The starting design was a 63-residue minibinder that laid its first strand along the edge of a β-sheet in its target, the lipopolysaccharide core heptose(I) kinase RfaP from Pseudomonas. All structures and effects described here came from computed models, not measurements.

Target: GAGQEWVAIQRLQALGVPTMTAVAFGEKGSNPADQYSFIITQELTPIISLEDLTLDWVKQPPVPAIKHALTLELARTVGAMHRGGVNHRDCYLCHFLLHTDRPISVDNLKLSVIDLHRAQVRATIPVRWRNKDLAGLYYSALEIGLTQRDKLRFPKAY

Starting design: GEDKLYLVFSEISRRLTPEEAREKAREIVREALGSDNVEIEIWIRPDGEFYELRLRVIKKANN

Here is the predicted structure of the unmutated complex.
Amino acid sequence: GAGQEWVAIQRLQALGVPTMTAVAFGEKGSNPADQYSFIITQELTPIISLEDLTLDWVKQPPVPAIKHALTLELARTVGAMHRGGVNHRDCYLCHFLLHTDRPISVDNLKLSVIDLHRAQVRATIPVRWRNKDLAGLYYSALEIGLTQRDKLRFPKAY
Amino acid sequence: GEDKLYLVFSEISRRLTPEEAREKAREIVREALGSDNVEIEIWIRPDGEFYELRLRVIKKANN
Repeated sequence: GAGQEWVAIQRLQALGVPTMTAVAFGEKGSNPADQYSFIITQELTPIISLEDLTLDWVKQPPVPAIKHALTLELARTVGAMHRGGVNHRDCYLCHFLLHTDRPISVDNLKLSVIDLHRAQVRATIPVRWRNKDLAGLYYSALEIGLTQRDKLRFPKAY
Repeated sequence: GEDKLYLVFSEISRRLTPEEAREKAREIVREALGSDNVEIEIWIRPDGEFYELRLRVIKKANN
């Protein structure tokens, strides 16, 4: 429900992992049959998701330095999230937004994590839940033209 | 101007029609933000035994 997303946003913000800004949260209903929850967040803009950014990478490969920097920043982001006790459960490229209010350059990449409605917040994330997030991320990147060397950069920064 | 907001709404006990979802969303926005002058985009995500309603709400300024 919306409570999971509310808690995950608070945890990520406390960790310094960029994410959504929650504007309002509430839970309604005293009767289980009428219970609901809601969260209102501010739209992140301007942005491009990593799914959209990488859509054409096979046909039009990026400057290698940008690809490498994005891989490292994504790894650092996911690693910080997991070390902070958050597993995403929908950990795919489409849920990492690159901010475009600045030029896209090696030293200027900022990623925000979104779509935390299934995220779990714990003191320590079990290995199999961390592995499920990492597998989903890898699966979402299967067809973007990464080399084996590219894939090995991720664990080093994680 | 326009404020672009996302509303995620979870209804535990039943599936809402798009019309019911819009009315619920306006009620929530009115209570939480003090205005129901909004445009609403809707999509629905199944989540086990529950249906999670996701709406994008564009809060427009009143003149």

Binder residues K4, Y6, V8 and S10 formed backbone hydrogen bonds with target E43, T41, I39 and S37, respectively. The binder's helix covered target Y36, F38 and I40, with I28, A32 and L33 supplying nonpolar contacts. Each trial modified the best design so far, called the reference. Residues below belong to the binder unless assigned to the target.

## Trial 1: A32G

A32, in the helix, rested against target F38. The A32G variant was predicted to bind more strongly and became the reference. Glycine only grazed target A24 and F38, but neighboring E31 gained a hydrogen bond to target Y36 and contact with target F38. Removing the methyl group may have let the helix settle differently against the sheet.

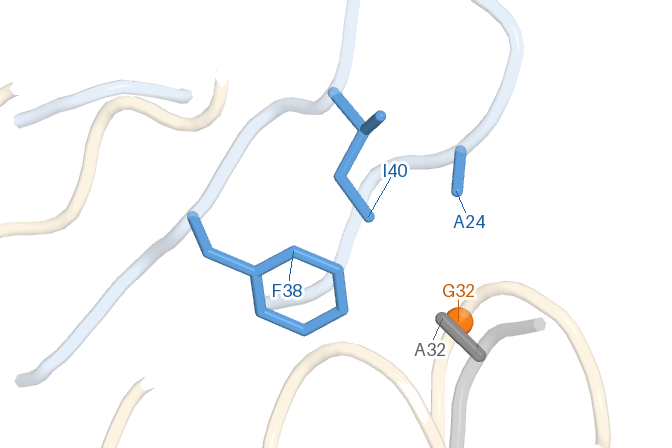
A32G near target A24, F38 and I40, with the old side chain gray, the new one orange and target residues blue. Throughout, dashed lines are the polar contacts of just the one model drawn; some don't hold up in repeat predictions, and the text doesn't count them.

## Trial 2: D3E and V29Q

Loop residue D3 had no lasting target contact, and helix residue V29 lightly brushed target I40. Placed in the reference, D3E and V29Q shifted predicted binding very unfavorably and were discarded. The model could not place the binder reliably. Polar glutamine may have suited the nonpolar surroundings poorly, but neither replacement was tested separately.

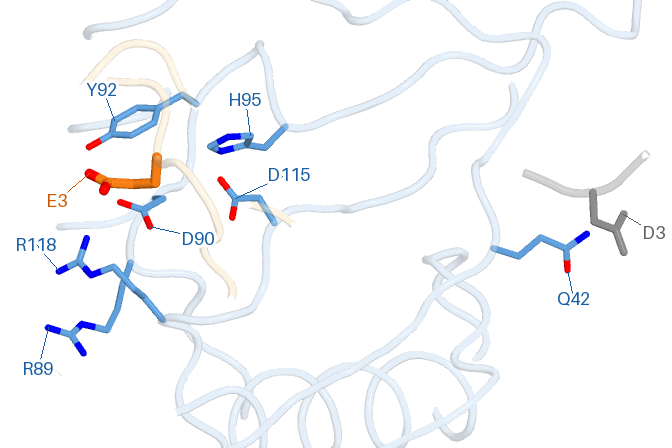
D3E laid onto the earlier pose, near target residues including R89, D90 and R118.

## Trial 3: S13T

S13, toward the end of the first strand, lay at the margin of target loop residues A33 and D34. When S13T was introduced, predicted binding was greatly weakened, and the reference stood. No dependable pose emerged, leaving no contacts to explain why one added methyl group mattered so much.

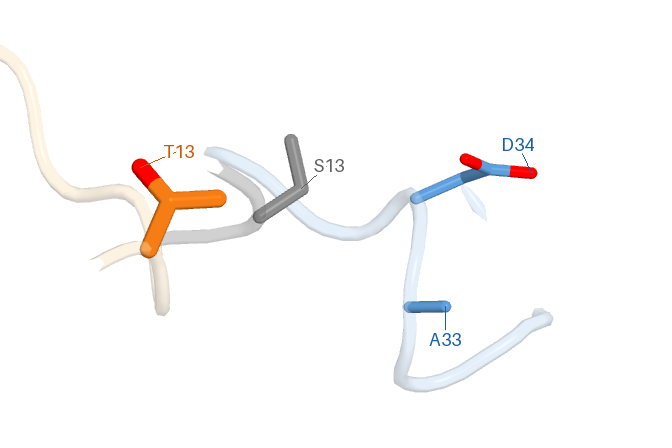
S13T beside target A33 and D34.

## Trial 4: Y6N and F9V

In the first strand, Y6 paired with the backbone of target T41 and both touched and hydrogen-bonded to target E43. F9 lay against target F38. The net prediction for Y6N with F9V was poorer binding, so neither was kept. N6 retained the pairing but lost the bond to target E43, and V9 met target Y36 instead. Hydrogen bonds from S10 and E31 also disappeared. Two smaller side chains probably covered the sheet less well, despite a new salt bridge from R56 to target E43.

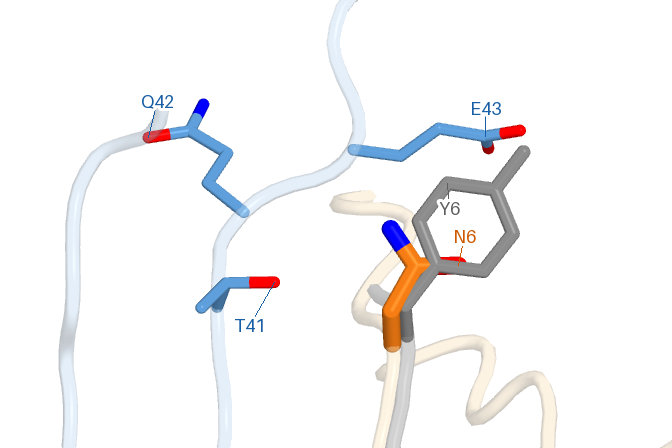
Y6N beside target T41, Q42 and E43.

## Trial 5: Y6R and V8A

Y6 and V8 held the strand to the backbones of target T41 and I39. The variant carrying Y6R and V8A was expected to bind far less strongly and was dropped. Its placement on the target was uncertain. Tyrosine and valine both favor β-strands, so replacing them together may have undermined the pairing edge.

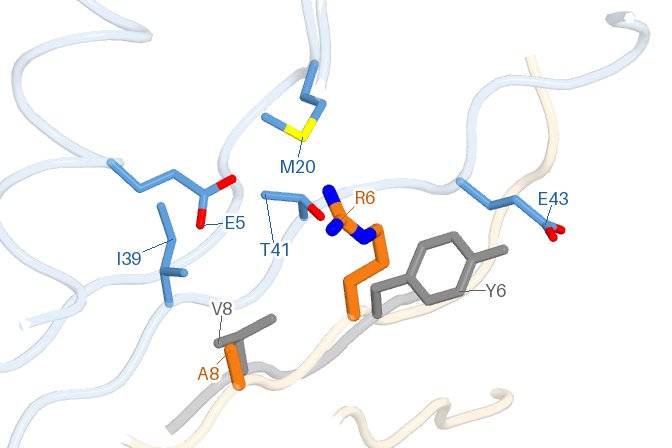
Y6R and V8A laid onto the earlier pose, near target residues including I39, T41 and E43.

## Trial 6: S10A and S13T

S10 hydrogen-bonded to target S37 through both backbone and side chain, while S13 skimmed target A33 and D34. Together, S10A and S13T shifted predicted binding very favorably, giving a new reference.

The strand slipped by one residue: L5 replaced K4 as the partner of target E43, and Y6 now reached target V23. A10 lay against target F38. T13 paired with target Q35 and hydrogen-bonded to the backbone of target residues 33 to 35. Since S13T alone had fared badly, its effect depended on S10A. Losing the serine hydroxyl plausibly released the old alignment and let threonine engage the loop.

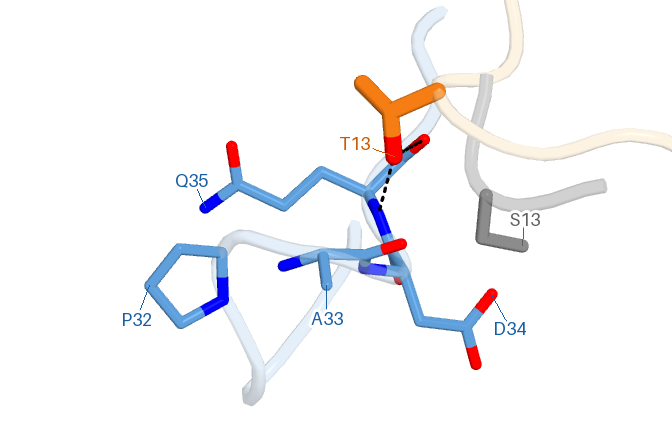
S13T beside target P32, A33, D34 and Q35.

## Trial 7: K24L and K59E

Helix residue K24 leaned on target Y36, whereas K59, in the third strand, made no persistent contact. When K24L and K59E were introduced, modelled binding was greatly weakened, and both were rejected. The pose moved, and neither new residue held the target. Lysine's long chain may have reached the tyrosine better than leucine could, although the pair also made the binder more negative.

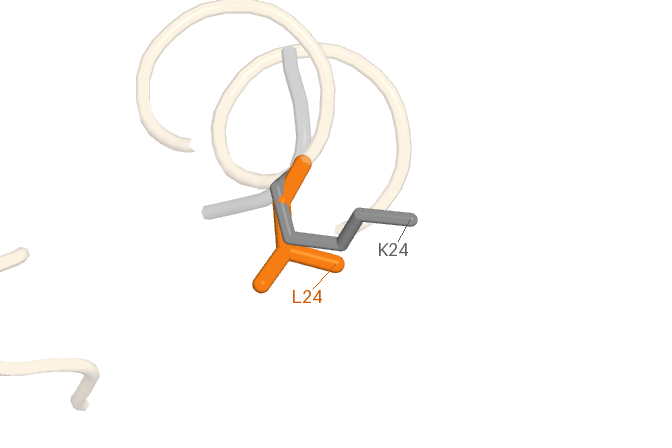
K24L, with the old binder laid onto the new pose and no target residue close enough to draw.

## Trial 8: L5F and I44L

L5 touched target E43 and paired with its backbone. I44, in the second strand, had no steady part in the interface. On balance, L5F with I44L left predicted binding about the same, and the reference stayed. F5 reproduced leucine's contacts, while L44 made no lasting ones.

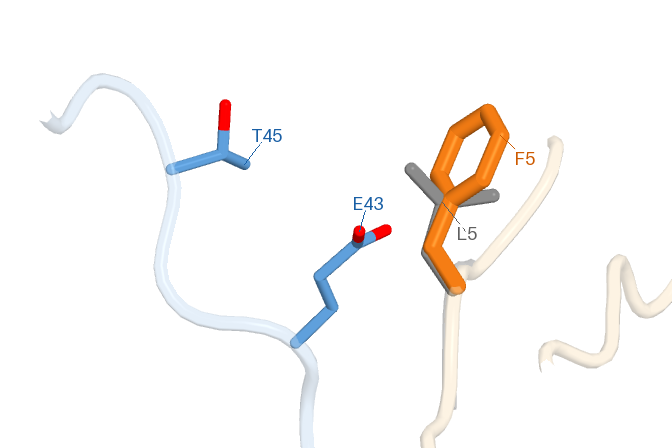
L5F beside target E43 and T45.

## Trial 9: T13I and E52M

T13 hydrogen-bonded to the backbone of target residues 33 to 35, and E52, in the third strand, grazed target H117. The T13I and E52M variant was predicted to bind about as strongly and was not adopted. I13 lost the hydroxyl's bonds but kept the pairing with target Q35 and lay against target D34 and Q35. M52 made no stable contact. Added packing, including R15 on target A33, may have offset the polar losses.

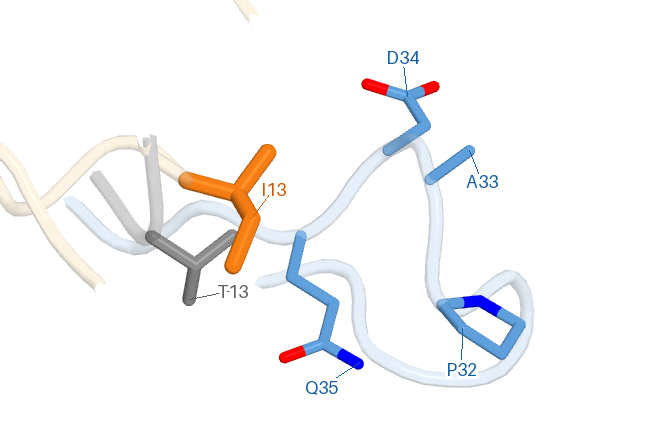
T13I beside target P32, A33, D34 and Q35.

## Trial 10: V8I and E31W

Strand residue V8 sat on target I40. Helix residue E31 touched target F38 and formed a salt bridge with target K28. In the reference, V8I and E31W shifted computed binding unfavorably and were set aside. I8 kept valine's contact, while W31 spread over target G26, E27, K28 and F38. The broader contact may not have repaid the lost charge pair, even though binder E27 took up a bridge to target K28.

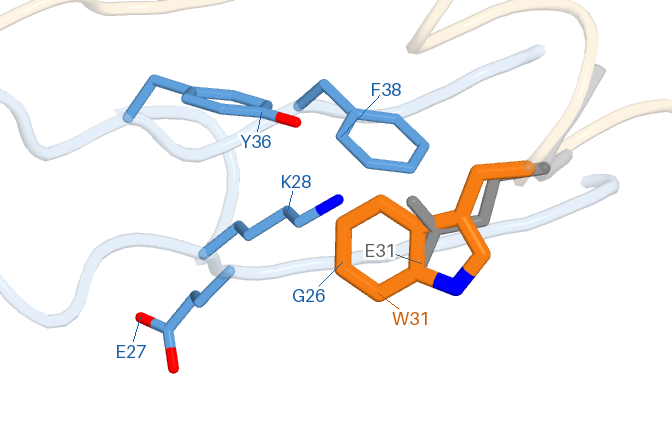
E31W near target G26, E27, K28, Y36 and F38.

## Trial 11: L5F

L5 still lay against target E43 and paired with its backbone. When L5F was introduced alone, predicted binding was greatly weakened, so leucine remained. F5 made the same contacts, which therefore explained neither the drop nor its absence when I44L was also present.

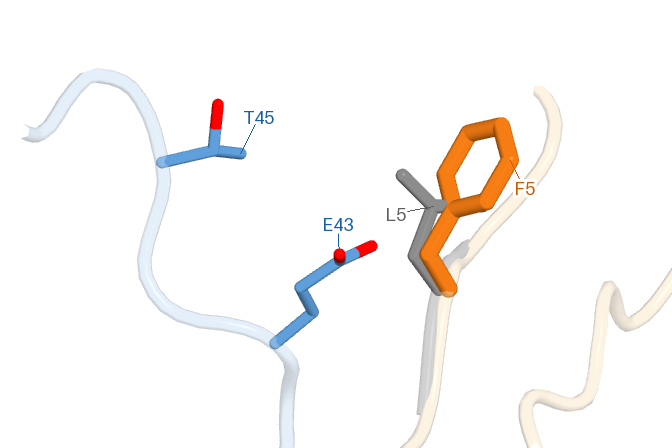
L5F near target E43 and T45.

## Trial 12: Y6W and T13Y

Y6 covered target V23, I40 and Q42, while T13 gripped the backbone of the target loop. The overall prediction for Y6W with T13Y was much poorer binding, and both were discarded. W6 lost target Q42. Y13 still touched target Q35 but lost its hydrogen bonds, including the backbone pairing that isoleucine had preserved. One or both larger side chains probably fitted badly, and new bonds from E11 and R54 did not compensate.

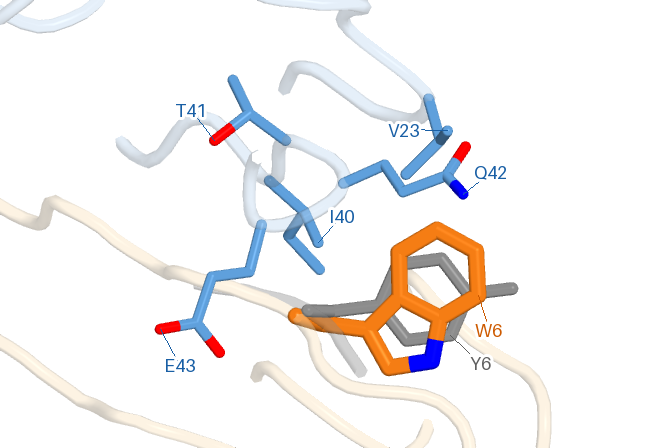
Y6W beside target V23, I40, T41, Q42 and E43.

## Trial 13: F9L and R56M

F9 paired with target I39 and nestled among target G1, A2, I39 and H117. R56, in the third strand, formed a salt bridge with target E43. The F9L and R56M variant was expected to bind less strongly and was not retained. L9 kept the pairing but no longer packed against target A2 or I39, and uncharged M56 lost the bridge. Either loss could have been responsible.

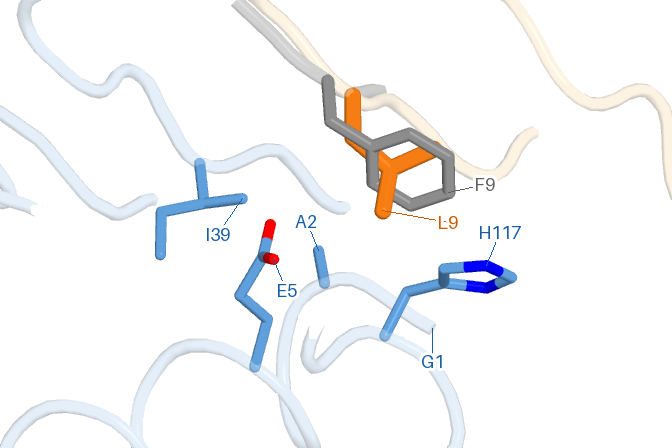
F9L among target G1, A2, E5, I39 and H117.

## Trial 14: L5F and R15A

L5 paired with and touched target E43, while R15, in the loop after the first strand, had no consistent partner. Placed in the reference, L5F and R15A shifted predicted binding favorably, and both were carried forward. F5 kept leucine's contacts. A15 settled against target A33, and T13 gained packing on target A33 and D34 while losing a hydrogen bond. Because L5F alone had been harmful, R15A made the difference in this background, perhaps by letting the two loops approach more closely.

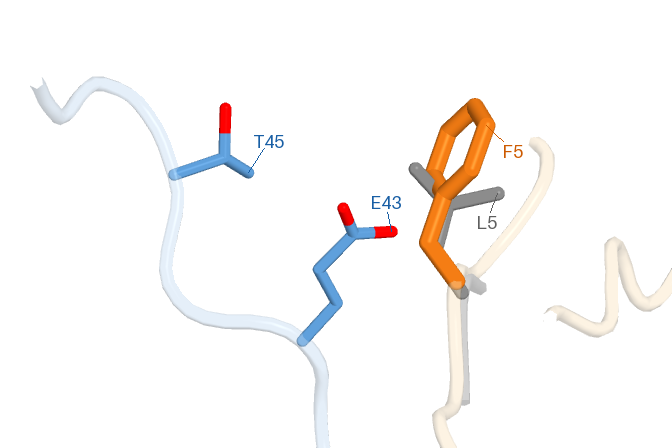
L5F next to target E43 and T45.

## Trial 15: L7F and I28L

Strand residue L7 paired with target T41 and touched target E43. Helix residue I28 covered target Y36 and F38. When L7F and I28L were introduced, modelled binding was essentially unchanged, as was the reference. Both new residues kept these contacts, suggesting some freedom in nonpolar shape, although I12 and T13 lost a little packing.

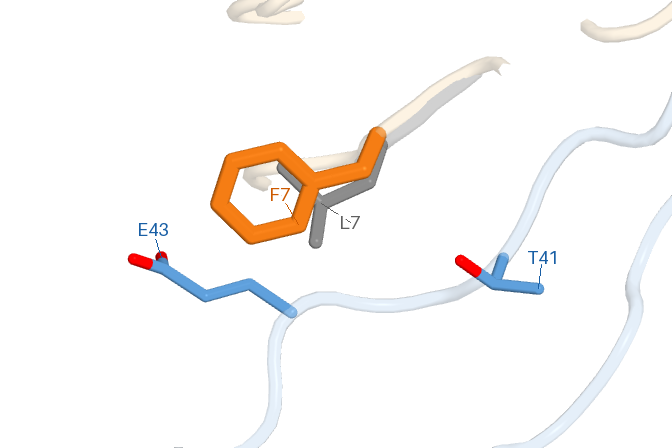
L7F beside target T41 and E43.

## Trial 16: F5R

F5 lay against target E43 and paired with its backbone. The outcome for F5R was little change in predicted binding, so phenylalanine stayed. R5 kept both interactions and added a salt bridge to target E43. That bridge may have been worth little in competition with water, or been offset by T13 losing packing on the target loop.

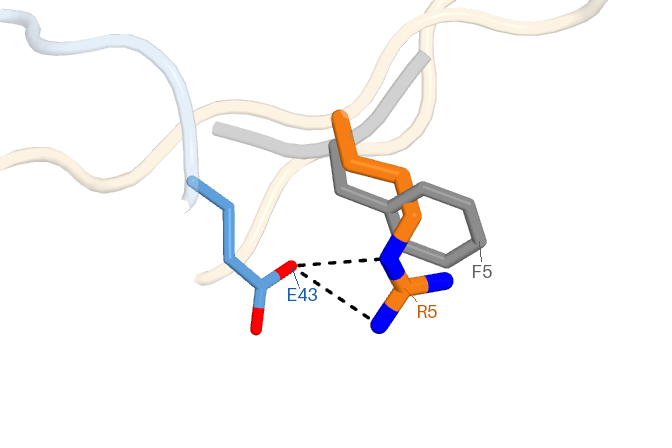
F5R beside target E43.

## Trial 17: F5V and I28M

F5 adjoined target E43, and I28 rested on target Y36 and F38. The F5V and I28M variant was predicted to bind about as strongly and was passed over. Both positions kept their contacts. In this background, position 5 seemed to contribute mainly its backbone, while flexible methionine could apparently cover the same aromatic pair as isoleucine.

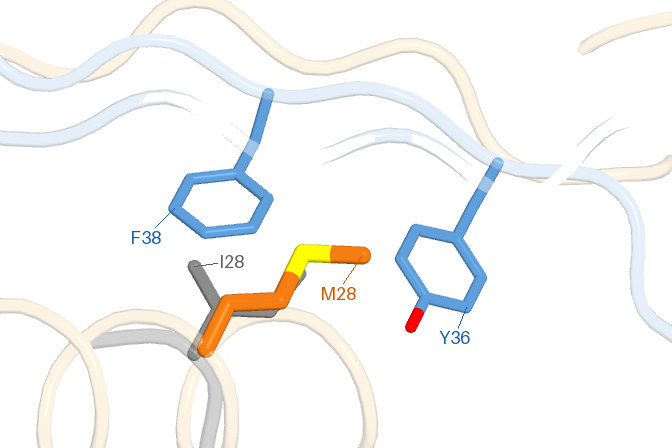
I28M beside target Y36 and F38.

## Trial 18: T13S and G32A

T13 now hydrogen-bonded to the backbone of target P32, paired with target Q35 and touched target residues 33 to 35. G32 brushed target A24 and I40. Restoring the starting residues through T13S and G32A left computed binding about where it was, and the reference stood. S13 kept the hydrogen bonds with less packing, and A32 made only glancing contacts. Threonine and glycine thus seemed dispensable in this background.

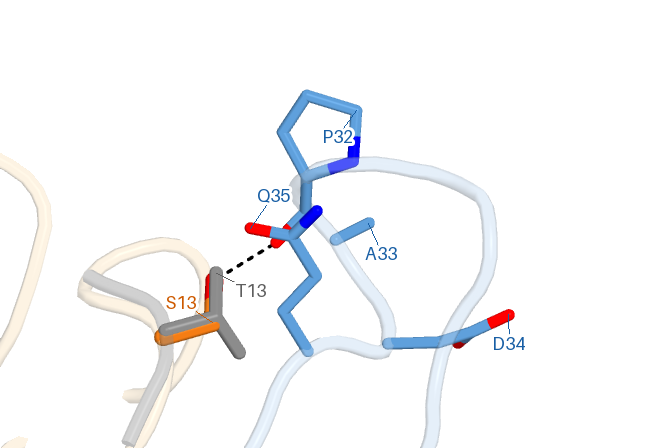
T13S beside target P32, A33, D34 and Q35.

## Trial 19: Y6H and L33V

Y6 spanned target V23, I40, T41 and Q42, while helix residue L33 lightly touched target V23 and I40. When Y6H and L33V were introduced, predicted binding was weakened, and both were rejected. H6 reached only target V23 and I40, and V33 merely grazed target I40. The smaller pair probably left this largely nonpolar patch less well covered.

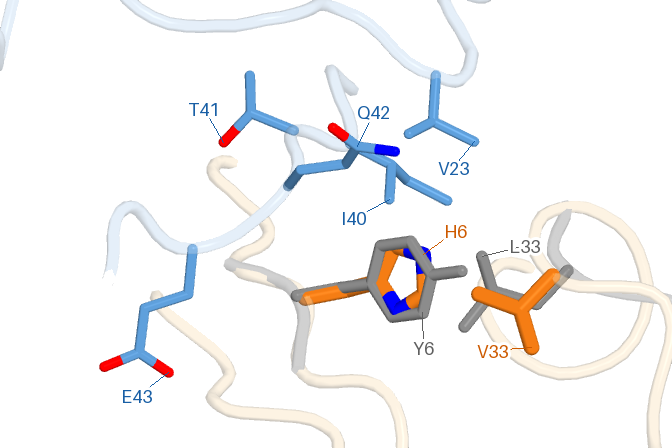
Y6H and L33V near target V23, I40, T41, Q42 and E43.

## What the predictions favored

The best design came from trial 14 and carried L5F, S10A, S13T, R15A and A32G. It had a confidently modelled interface and was predicted to bind far better than the start.

Final design: GEDKFYLVFAEITRALTPEEAREKAREIVREGLGSDNVEIEIWIRPDGEFYELRLRVIKKANN

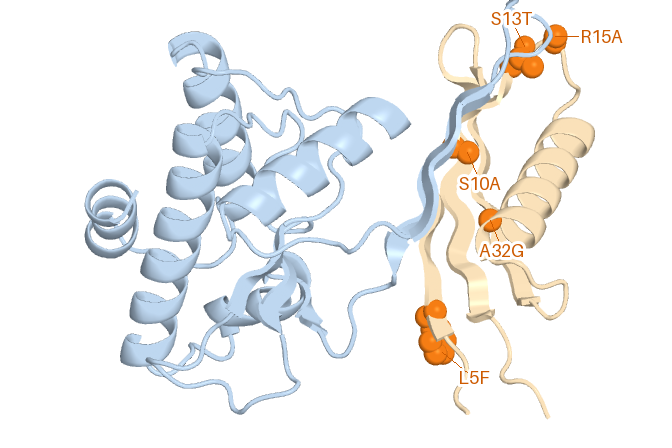
The final complex, with the target pale blue, the binder pale orange and side chains differing from the start as orange spheres.

The predictions favored a strand that extended the target's sheet, with binder positions 5, 7, 9, 11 and 13 paired to target E43, T41, I39, S37 and Q35. Small residues suited its far end: alanine at 10 against target F38, and alanine at 15 against target A33. Position 13 accepted threonine, serine or isoleucine in the shifted alignment. Position 5 took varied side chains once A15 was present, and position 7 accepted leucine or phenylalanine.

The favored designs kept Y6 over target V23 and I40, F9 near target A2 and H117, and K24 against target Y36. A medium-sized nonpolar residue at 28 covered target Y36 and F38, while R54 and R56 met target D115 and E43.

The predictions argued against replacing Y6, shrinking F9, placing bulky aromatics at 13 or 31, and giving up K24 or R56. Each warning came from paired replacements, so the individual costs remained uncertain.